# Mutations in a nanobody against a bacterial DUF427 protein

The target was a DUF427 domain-containing protein from bacteria.

Target sequence: MAEHGGFSNEDHPITVEPTGRPVRVEVDGRRIAETTSASTLREAGYPPVHYVPLTDVDPALLRRSETTTYCPFKGTASYYDLVPEGGTVLTDAVWAYEEPYPGVAAIAGLVAFDPARVRTEPVGG

Starting nanobody, numbered sequentially along its chain rather than by an antibody scheme: QLQLVESGGGLVQAGGSMRLSCAASRNIFLYLMGWHRQAPGKQRELVAKIILDDTDYADSVKGRFTISRDNTKNTVYLQMNSLKVEDTAVYYCAAVYYPPGSLYWGQGTQVTVSS

This is the structural model for those sequences.
Amino acid sequence: MAEHGGFSNEDHPITVEPTGRPVRVEVDGRRIAETTSASTLREAGYPPVHYVPLTDVDPALLRRSETTTYCPFKGTASYYDLVPEGGTVLTDAVWAYEEPYPGVAAIAGLVAFDPARVRTEPVGG
Amino acid sequence: QLQLVESGGGLVQAGGSMRLSCAASRNIFLYLMGWHRQAPGKQRELVAKIILDDTDYADSVKGRFTISRDNTKNTVYLQMNSLKVEDTAVYYCAAVYYPPGSLYWGQGTQVTVSS
Repeated sequence: MAEHGGFSNEDHPITVEPTGRPVRVEVDGRRIAETTSASTLREAGYPPVHYVPLTDVDPALLRRSETTTYCPFKGTASYYDLVPEGGTVLTDAVWAYEEPYPGVAAIAGLVAFDPARVRTEPVGG
Repeated sequence: QLQLVESGGGLVQAGGSMRLSCAASRNIFLYLMGWHRQAPGKQRELVAKIILDDTDYADSVKGRFTISRDNTKNTVYLQMNSLKVEDTAVYYCAAVYYPPGSLYWGQGTQVTVSS
């Protein structure tokens, strides 16, 4: 569609489904979150992204960033820095789509973590 | 912030060849990279895209255009052969960074194909 800068949703499939098992989030081997309410987003053949309810992340670990980015398929993303106790601040390591497009509405209120710096994995499966 | 700079455009005779380059400010390995074009009075359209080893092309350019990348130079190319007057357009490099899906555009480079 022209509204996505020439990228079409028909060429870019996205699904969002409950992960169906617990998800743990770790930085340097330390657990920073665990939830049974994660959703898994699958996008155009990329590795899955497990979105975690923002309410299941200790707010002391998050610092709101001024960074925003735009995804033609999901909308505008906002970011948080991850601030682990005793660790290095991980700038923009957490993102959220606060007003996602209708096709991915299920990720509203959820956050995802940069897989280069944060391990987000289903467990017990 | 990813920045994209296109180069290689200009004037070329119909039947000729031209290669466009898109230099990225950082590693593009996991990006969906694309070339789009916008002819006067028309909507911008996808011409070619590449992600990992997969390429795809608009029907109007299949067999004539080839998208490729050099990850060591953080550069994407569009090789355009058998050019037609209808290929005249501003060509834009685009990148989508995953996993967030962030879209970045270059400023564009003009390609003019004369008969």

All structures and effects on binding described here were computed, and none was tested by experiment.

## Y98R

Here Y98R, in the binder's CDR3, was predicted to lower binding. The tyrosine had hydrogen-bonded to the target's H12 and E43 and rested against both, as well as against Y46. Arginine might look like a natural partner for a glutamate, but the mutant could not be placed reliably on the target. Perhaps a flexible, charged chain was a poor substitute for a flat ring. The starting sequence remained our working design.

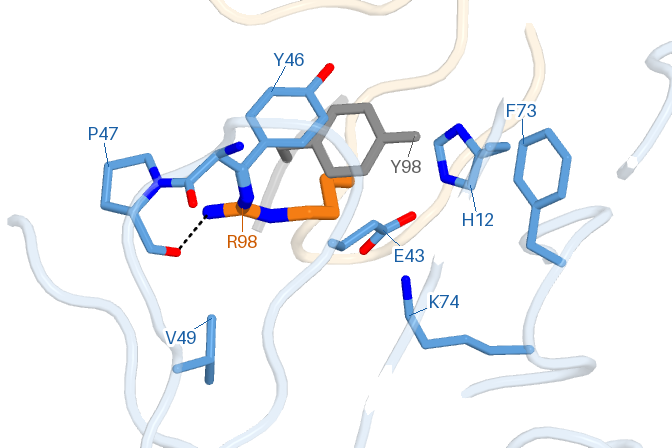
Y98R, with the old side chain in gray, the new one in orange and target residues, including H12, E43 and Y46, in blue. In every panel, a dashed line is a polar contact in that particular model; some don't hold up in repeat predictions, and the text doesn't count them.

## L30G

With L30G, in CDR1, the modeled association with the target seemed to deteriorate. The leucine had only grazed the target's Y46, and the mutant had no dependable pose, so the contacts explained little. Glycine gives a backbone extra freedom and may have loosened the loop. Leucine stayed.

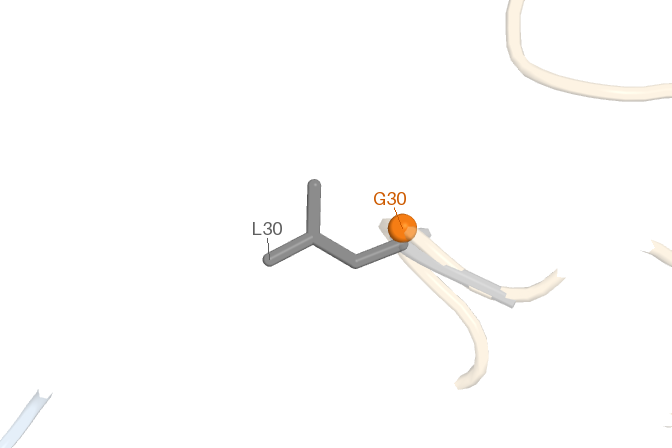
L30G, laid onto the earlier design's pose, with no target residue close enough to be drawn.

## P100Y

Against the working design, P100Y in CDR3 was predicted to make a poorer binder. The proline had leaned on the target's W95 while its backbone hydrogen-bonded to K74 and Y97. No convincing complex emerged with tyrosine. The mutation added bulk and removed proline's restraint on the backbone, and either could have disturbed the loop. It was dropped.

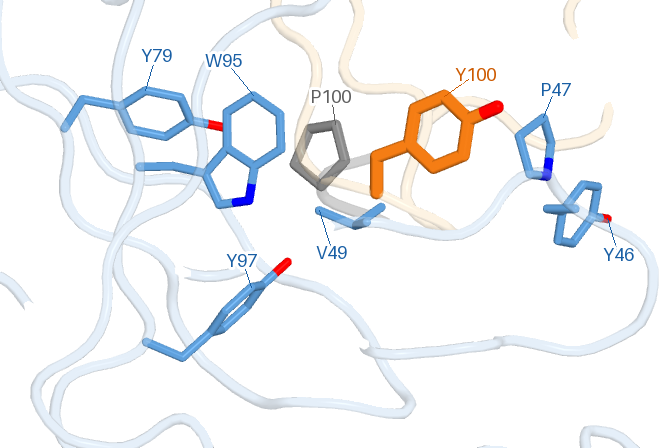
P100Y, shown with target residues including Y79, W95 and Y97.

## L32S

With L32S, in CDR1, the binder was expected to grip the target less well. The leucine had lain against the target's F7, with a hydrogen bond from its backbone to Y46. The mutant's placement was uncertain, but a small, polar serine would plausibly cover much less of that phenylalanine ring. The working design kept its leucine.

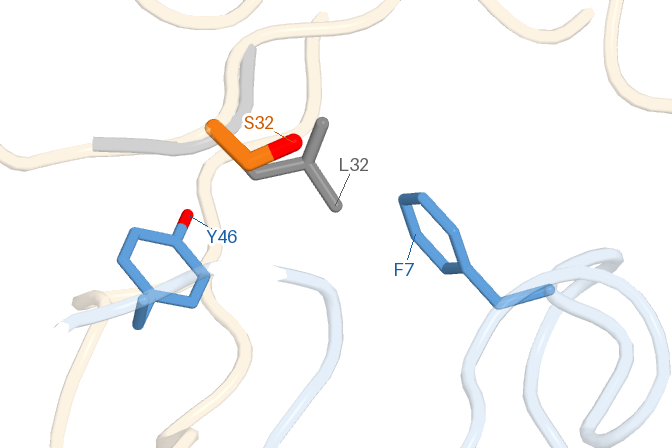
L32S, laid onto the earlier design's pose, beside target residues F7 and Y46.

## L32E

At the same CDR1 position, L32E lowered predicted binding. Again there was no trustworthy pose to inspect. Glutamate has more reach than serine, but in leucine's place it would have brought a charge up to the target's nonpolar F7, and taking water away from a charge is costly. That offered a likely reason, and the mutation was set aside.

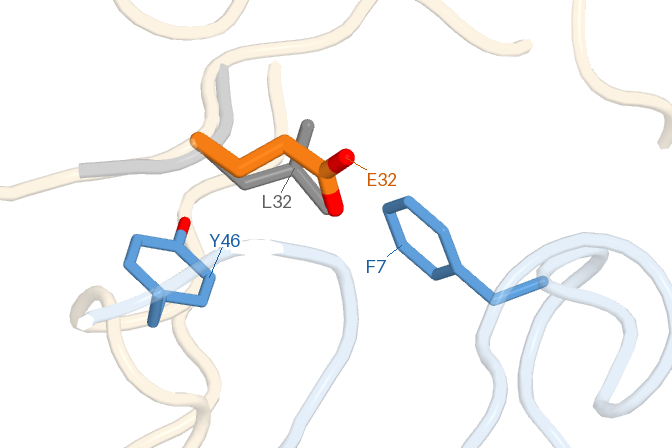
L32E, overlaid on the earlier design's pose, with target residues F7 and Y46.

## G101Y

With G101Y, in CDR3, the computed association appeared to weaken. The glycine had brushed the target's Y70, C71, P72, K74 and Y97. You might read such light contact as space waiting to be filled, yet the tyrosine mutant found no well-defined position. There may have been too little room for a ring, or the loop may have needed more flexibility. Glycine was retained.

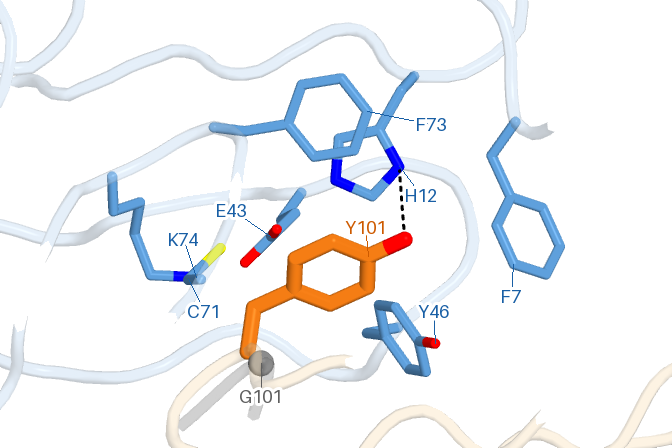
G101Y, shown with target residues including Y46, C71, F73 and K74.

## K49N

Compared with the working design, K49N in CDR2 was predicted to leave the nanobody a weaker binder. The lysine had made only glancing contact with the target's D11, and the mutant's pose was unreliable. Opposite charges attract without tight contact, so losing a positive charge near that aspartate could have mattered. Lysine stayed in place.

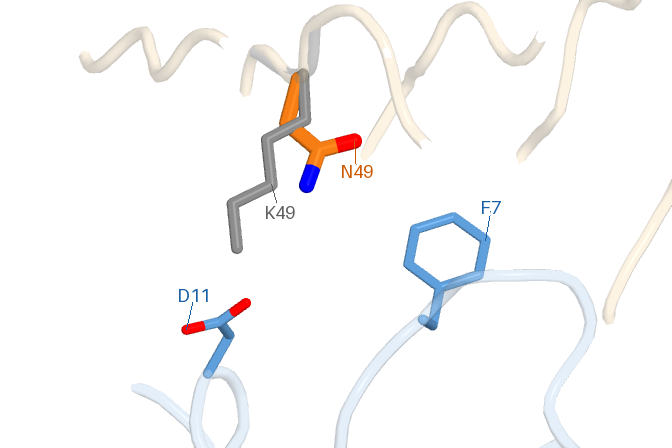
K49N, laid onto the earlier design's pose, with target residues F7 and D11.

## G101N

With G101N, back in CDR3, the binder was predicted to grip the target about as well as before. Glycine had lightly touched the target's Y70 to P72, K74 and Y97, but the mutant's pose was too uncertain to say what replaced those contacts. Asparagine is smaller than tyrosine and can adopt some backbone shapes typical of glycine, which might explain the tolerance. The working design did not change.

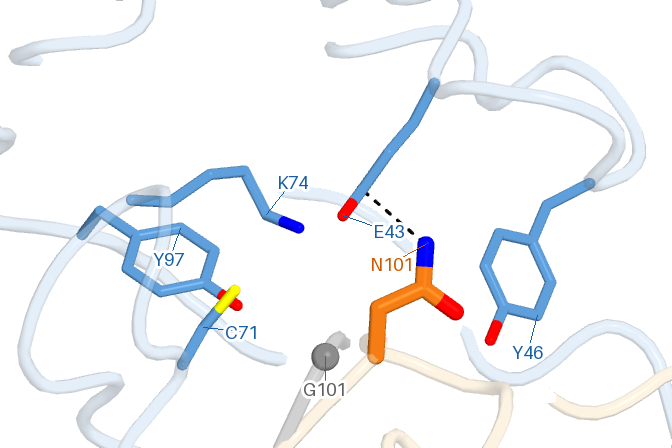
G101N, shown with target residues E43, Y46, C71, K74 and Y97.

## P99A

Here P99A, in CDR3, raised predicted binding by a large margin. Proline had sat against the target's V49, W95 and P115, and alanine kept W95 and P115 while giving up V49.

The changes spread well beyond that spot. The binder's L32 and V96 both gained contact with the target's F73, and its Y98 met the target's P47 and stopped resting on E43. Meanwhile, the binder's H36 and A94 lost their packing against the target's G6 and F7, respectively. One reading is that removing the proline ring let the loop settle more closely onto the target's nonpolar surface, while a methyl group still suited the local patch. This mutant became the working design.

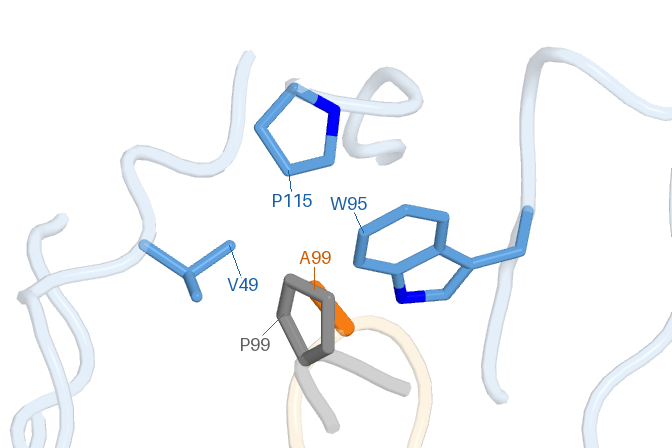
P99A, shown with target residues V49, W95 and P115.

## A99S

With A99S, at that same position, the modeled association seemed to worsen. Alanine had nestled against the target's W95 and P115, whereas serine only skimmed V49 and W95. The binder's Y98 gained a backbone hydrogen bond to the target's K74, which apparently did not compensate. Taken together, proline, alanine and serine suggested a site suited to a small, nonpolar residue without proline's constraint. Alanine was kept.

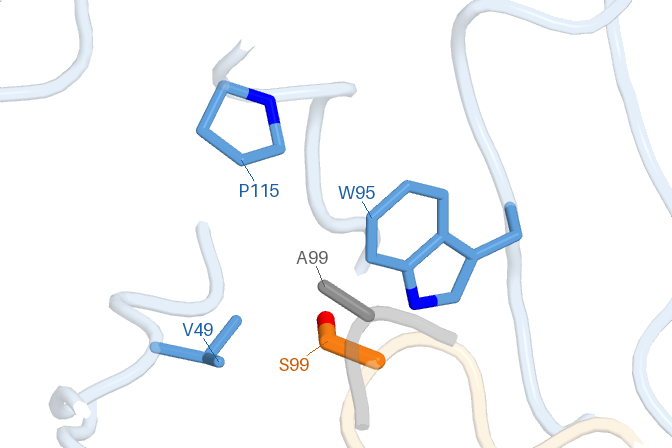
A99S, beside target residues V49, W95 and P115.

## G101L

Against the working design, G101L in CDR3 was predicted to give a far poorer binder. Glycine's backbone had been hydrogen-bonded to the target's Y97. Leucine instead met the target's H4, G5 and Y46, and the whole binder shifted.

In that new pose, the binder's L30 reached the target's P115 and A116, and its D56 moved away from the like-charged target D11. The binder's L32 now leaned on the target's Y46 but lost its backbone hydrogen bond there, along with its contact with F73. As with tyrosine, a bulky, hydrophobic side chain at 101 seemed incompatible with the original fit. The mutation was discarded.

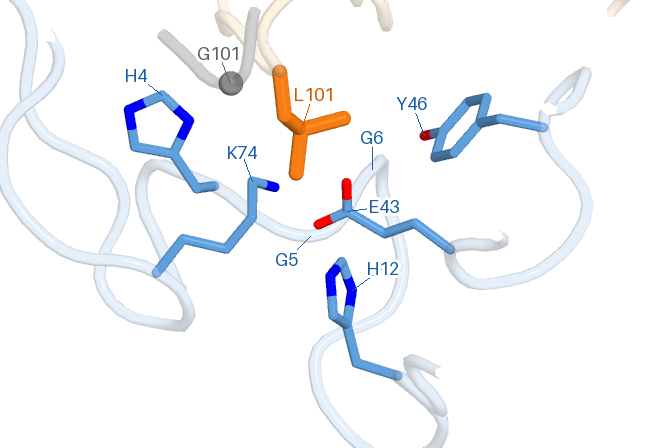
G101L, shown with target residues including H4, G5 and Y46.

## Y98F

With Y98F, in CDR3, the binder's predicted grip on the target was far worse. Tyrosine and phenylalanine both lay against the target's Y46, P47 and V49, so the contacts did not explain the loss. It is tempting to blame the hydrogen bonds to the target's H12 and E43, but those belonged to the starting model and were not seen in this working design. The hydroxyl seemed to matter for some less obvious reason, and tyrosine stayed.

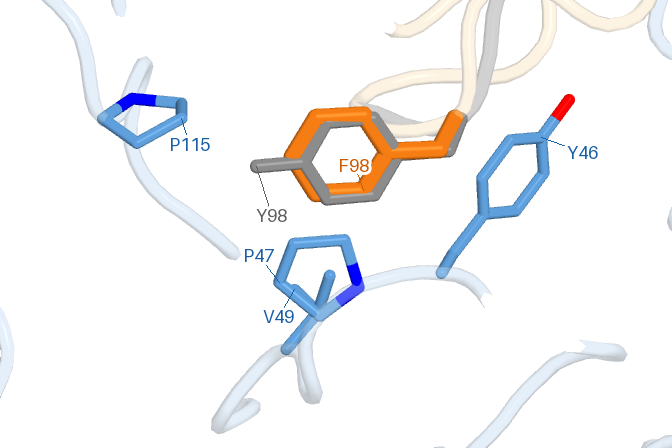
Y98F, shown with target residues Y46, P47, V49 and P115.

## L103I

Here L103I, toward the end of CDR3, sharply lowered predicted binding. Leucine had fitted against the target's F7 and Y70, and its backbone had hydrogen-bonded to the backbone of Y70. The mutant could not be positioned with any certainty. Isoleucine has the same atoms but branches closer to the main chain, which may have spoiled either the fit against the rings or the backbone pairing. Leucine was retained.

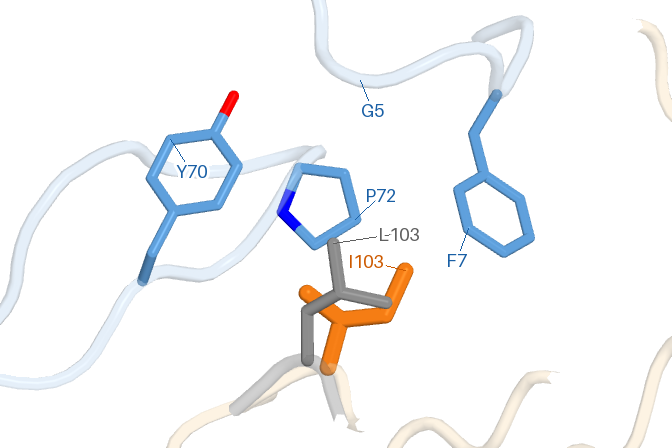
L103I, shown with target residues G5, F7, Y70 and P72.

## D56N

With D56N, in CDR2, the computed association seemed to improve. The aspartate had held a negative charge close to the target's D11, itself negative. Asparagine rested against D11 and formed a hydrogen bond with it. An amide is nearly the same size as a carboxylate but is neutral and can donate hydrogen bonds, so the mutation probably turned a repulsion into an attraction. It joined P99A in the working design.

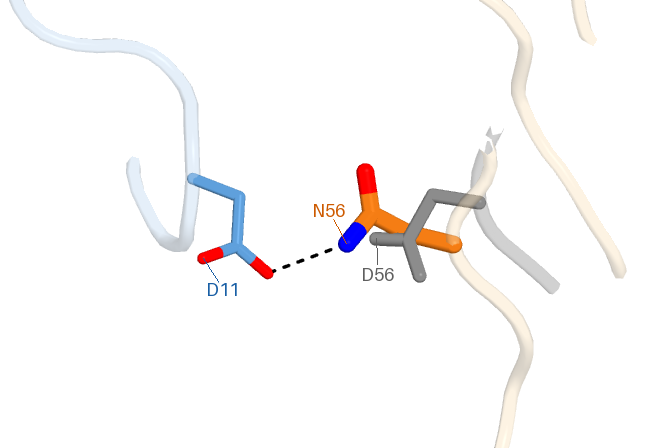
D56N, beside target residue D11.

## I51G

Relative to the working design, I51G in CDR2 was predicted to make a better binder. Isoleucine had pressed against the target's Y46, which glycine scarcely reached. However, the binder's neighboring L52 took up contact with that ring, while its P100 lost contact with the target's Y97. Removing a branched side chain may have let CDR2 present the leucine more comfortably. I51G was carried forward with P99A and D56N.

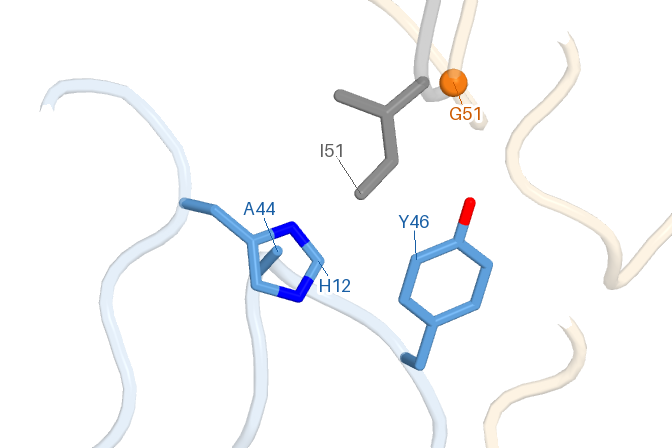
I51G, shown with target residues H12, A44 and Y46.

## S102A

With S102A, in CDR3, the binder was expected to hold the target about equally well. Serine had both touched the target's T69 and hydrogen-bonded to it, and alanine kept only the touch. In the binder's framework, H36 gained a hydrogen bond to the backbone of the target's G5, and W105 came to rest on that glycine. Those gains may have offset the loss, or the serine's bond may have been worth little in competition with water. The mutation was not adopted.

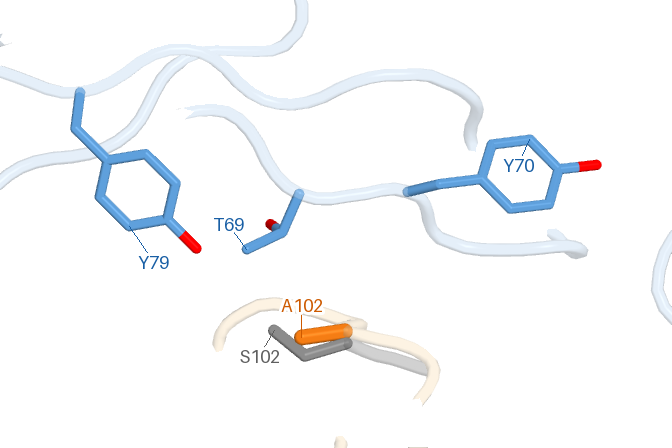
S102A, shown with target residues T69, Y70 and Y79.

## D54G

Here D54G, in CDR2, kept predicted binding steady. Neither residue made lasting contact with the target. Nearby, the binder's L52 gained a backbone hydrogen bond to the target's Y46 and its D53 met the target's A44, while its N56 no longer lay snugly against D11. Unlike the aspartate at 56, this one had no evident like-charged partner, so there was perhaps no repulsion to relieve. The working design kept D54.

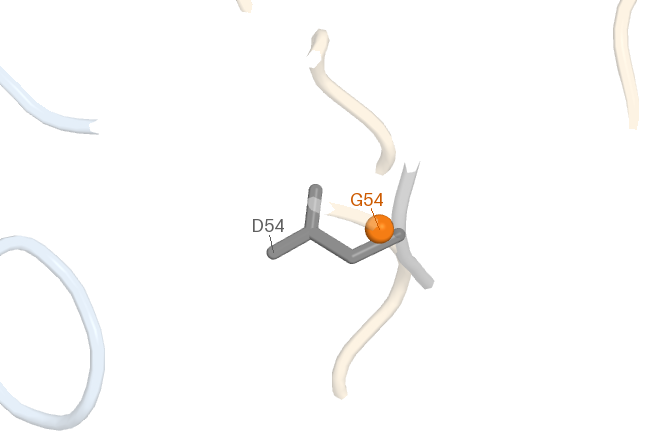
D54G, with no target residue near enough to be drawn.

## L32I

With L32I, in CDR1, the modeled association appeared to deteriorate greatly. Leucine had contacted the target's F7 and F73 and made a backbone hydrogen bond to Y46. Isoleucine kept F73 and lay against H12 and Y46, but lost both F7 and the hydrogen bond. New contacts from the binder's L30 to the target's Y46, and from its K49 to the target's D11, did not rescue it. Alongside serine and glutamate, this suggested that the position needed leucine's shape as well as its nonpolar character. Leucine stayed.

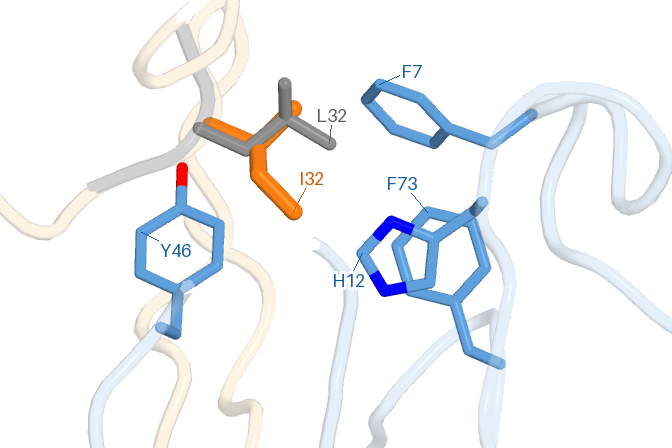
L32I, shown with target residues F7, H12, Y46 and F73.

## P100E

Against the working design, P100E in CDR3 was predicted to leave a poorer binder. Proline had rested on the target's Y79 and W95. Glutamate kept W95 and made a backbone hydrogen bond to the target's Y97, but the binder's G101 lost its own bond to that tyrosine, and its S102 lost the bond to the target's T69. Since tyrosine had also fared worse here, proline's compact ring probably both suited the aromatic surface and held its neighbors in position. The mutation was not kept.

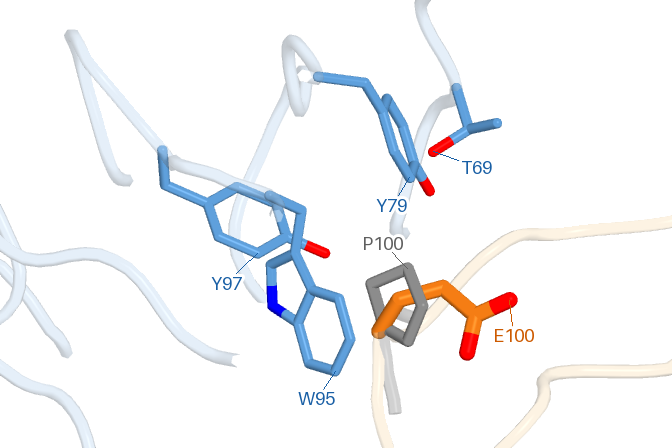
P100E, shown with target residues T69, Y79, W95 and Y97.

## I51G, D56N and P99A together

The best design overall carried I51G, D56N and P99A. It was predicted to bind far better than the starting nanobody, and its interface was modeled with confidence.

Final sequence: QLQLVESGGGLVQAGGSMRLSCAASRNIFLYLMGWHRQAPGKQRELVAKIGLDDTNYADSVKGRFTISRDNTKNTVYLQMNSLKVEDTAVYYCAAVYYAPGSLYWGQGTQVTVSS

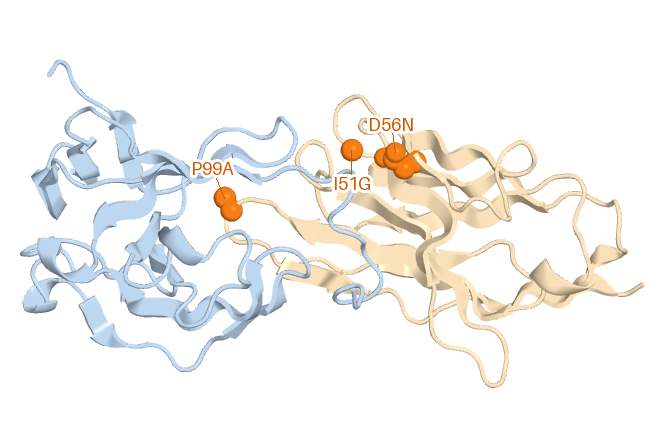
The whole final complex, with the target in pale blue, the binder in pale orange and the side chains that differ from the start as orange spheres.

So what did this target want from a binder? The predictions favored well-shaped, mostly nonpolar side chains against its aromatic residues, with CDR3 carrying much of the interface. That meant tyrosine at 98 against the target's Y46, P47 and V49, a small alanine at 99 against W95 and P115, and proline at 100 against Y79 and W95. Glycine at 101 offered its backbone to the target's Y97, and leucine at 103 paired backbone to backbone with the target's Y70. Position 102 accepted serine or alanine.

Outside CDR3, the predictions favored leucine at 32 against the target's F7 and F73, with the binder's H36, K49, A94 and V96 also gathered around F7. In CDR2, they favored keeping lysine at 49, placing a neutral hydrogen-bond donor at 56 opposite the target's D11, and having glycine at 51 beside a leucine that could reach the target's Y46.

The predictions argued against a negative charge facing the target's D11, bulky hydrophobic residues at binder position 101, glycine at 30, and the polar or charged replacements tried at 32, 98, 99 and 100. They also warned against assuming that a similar side chain was safe: isoleucine at 32 or 103, and phenylalanine at 98, each brought a large loss in predicted binding.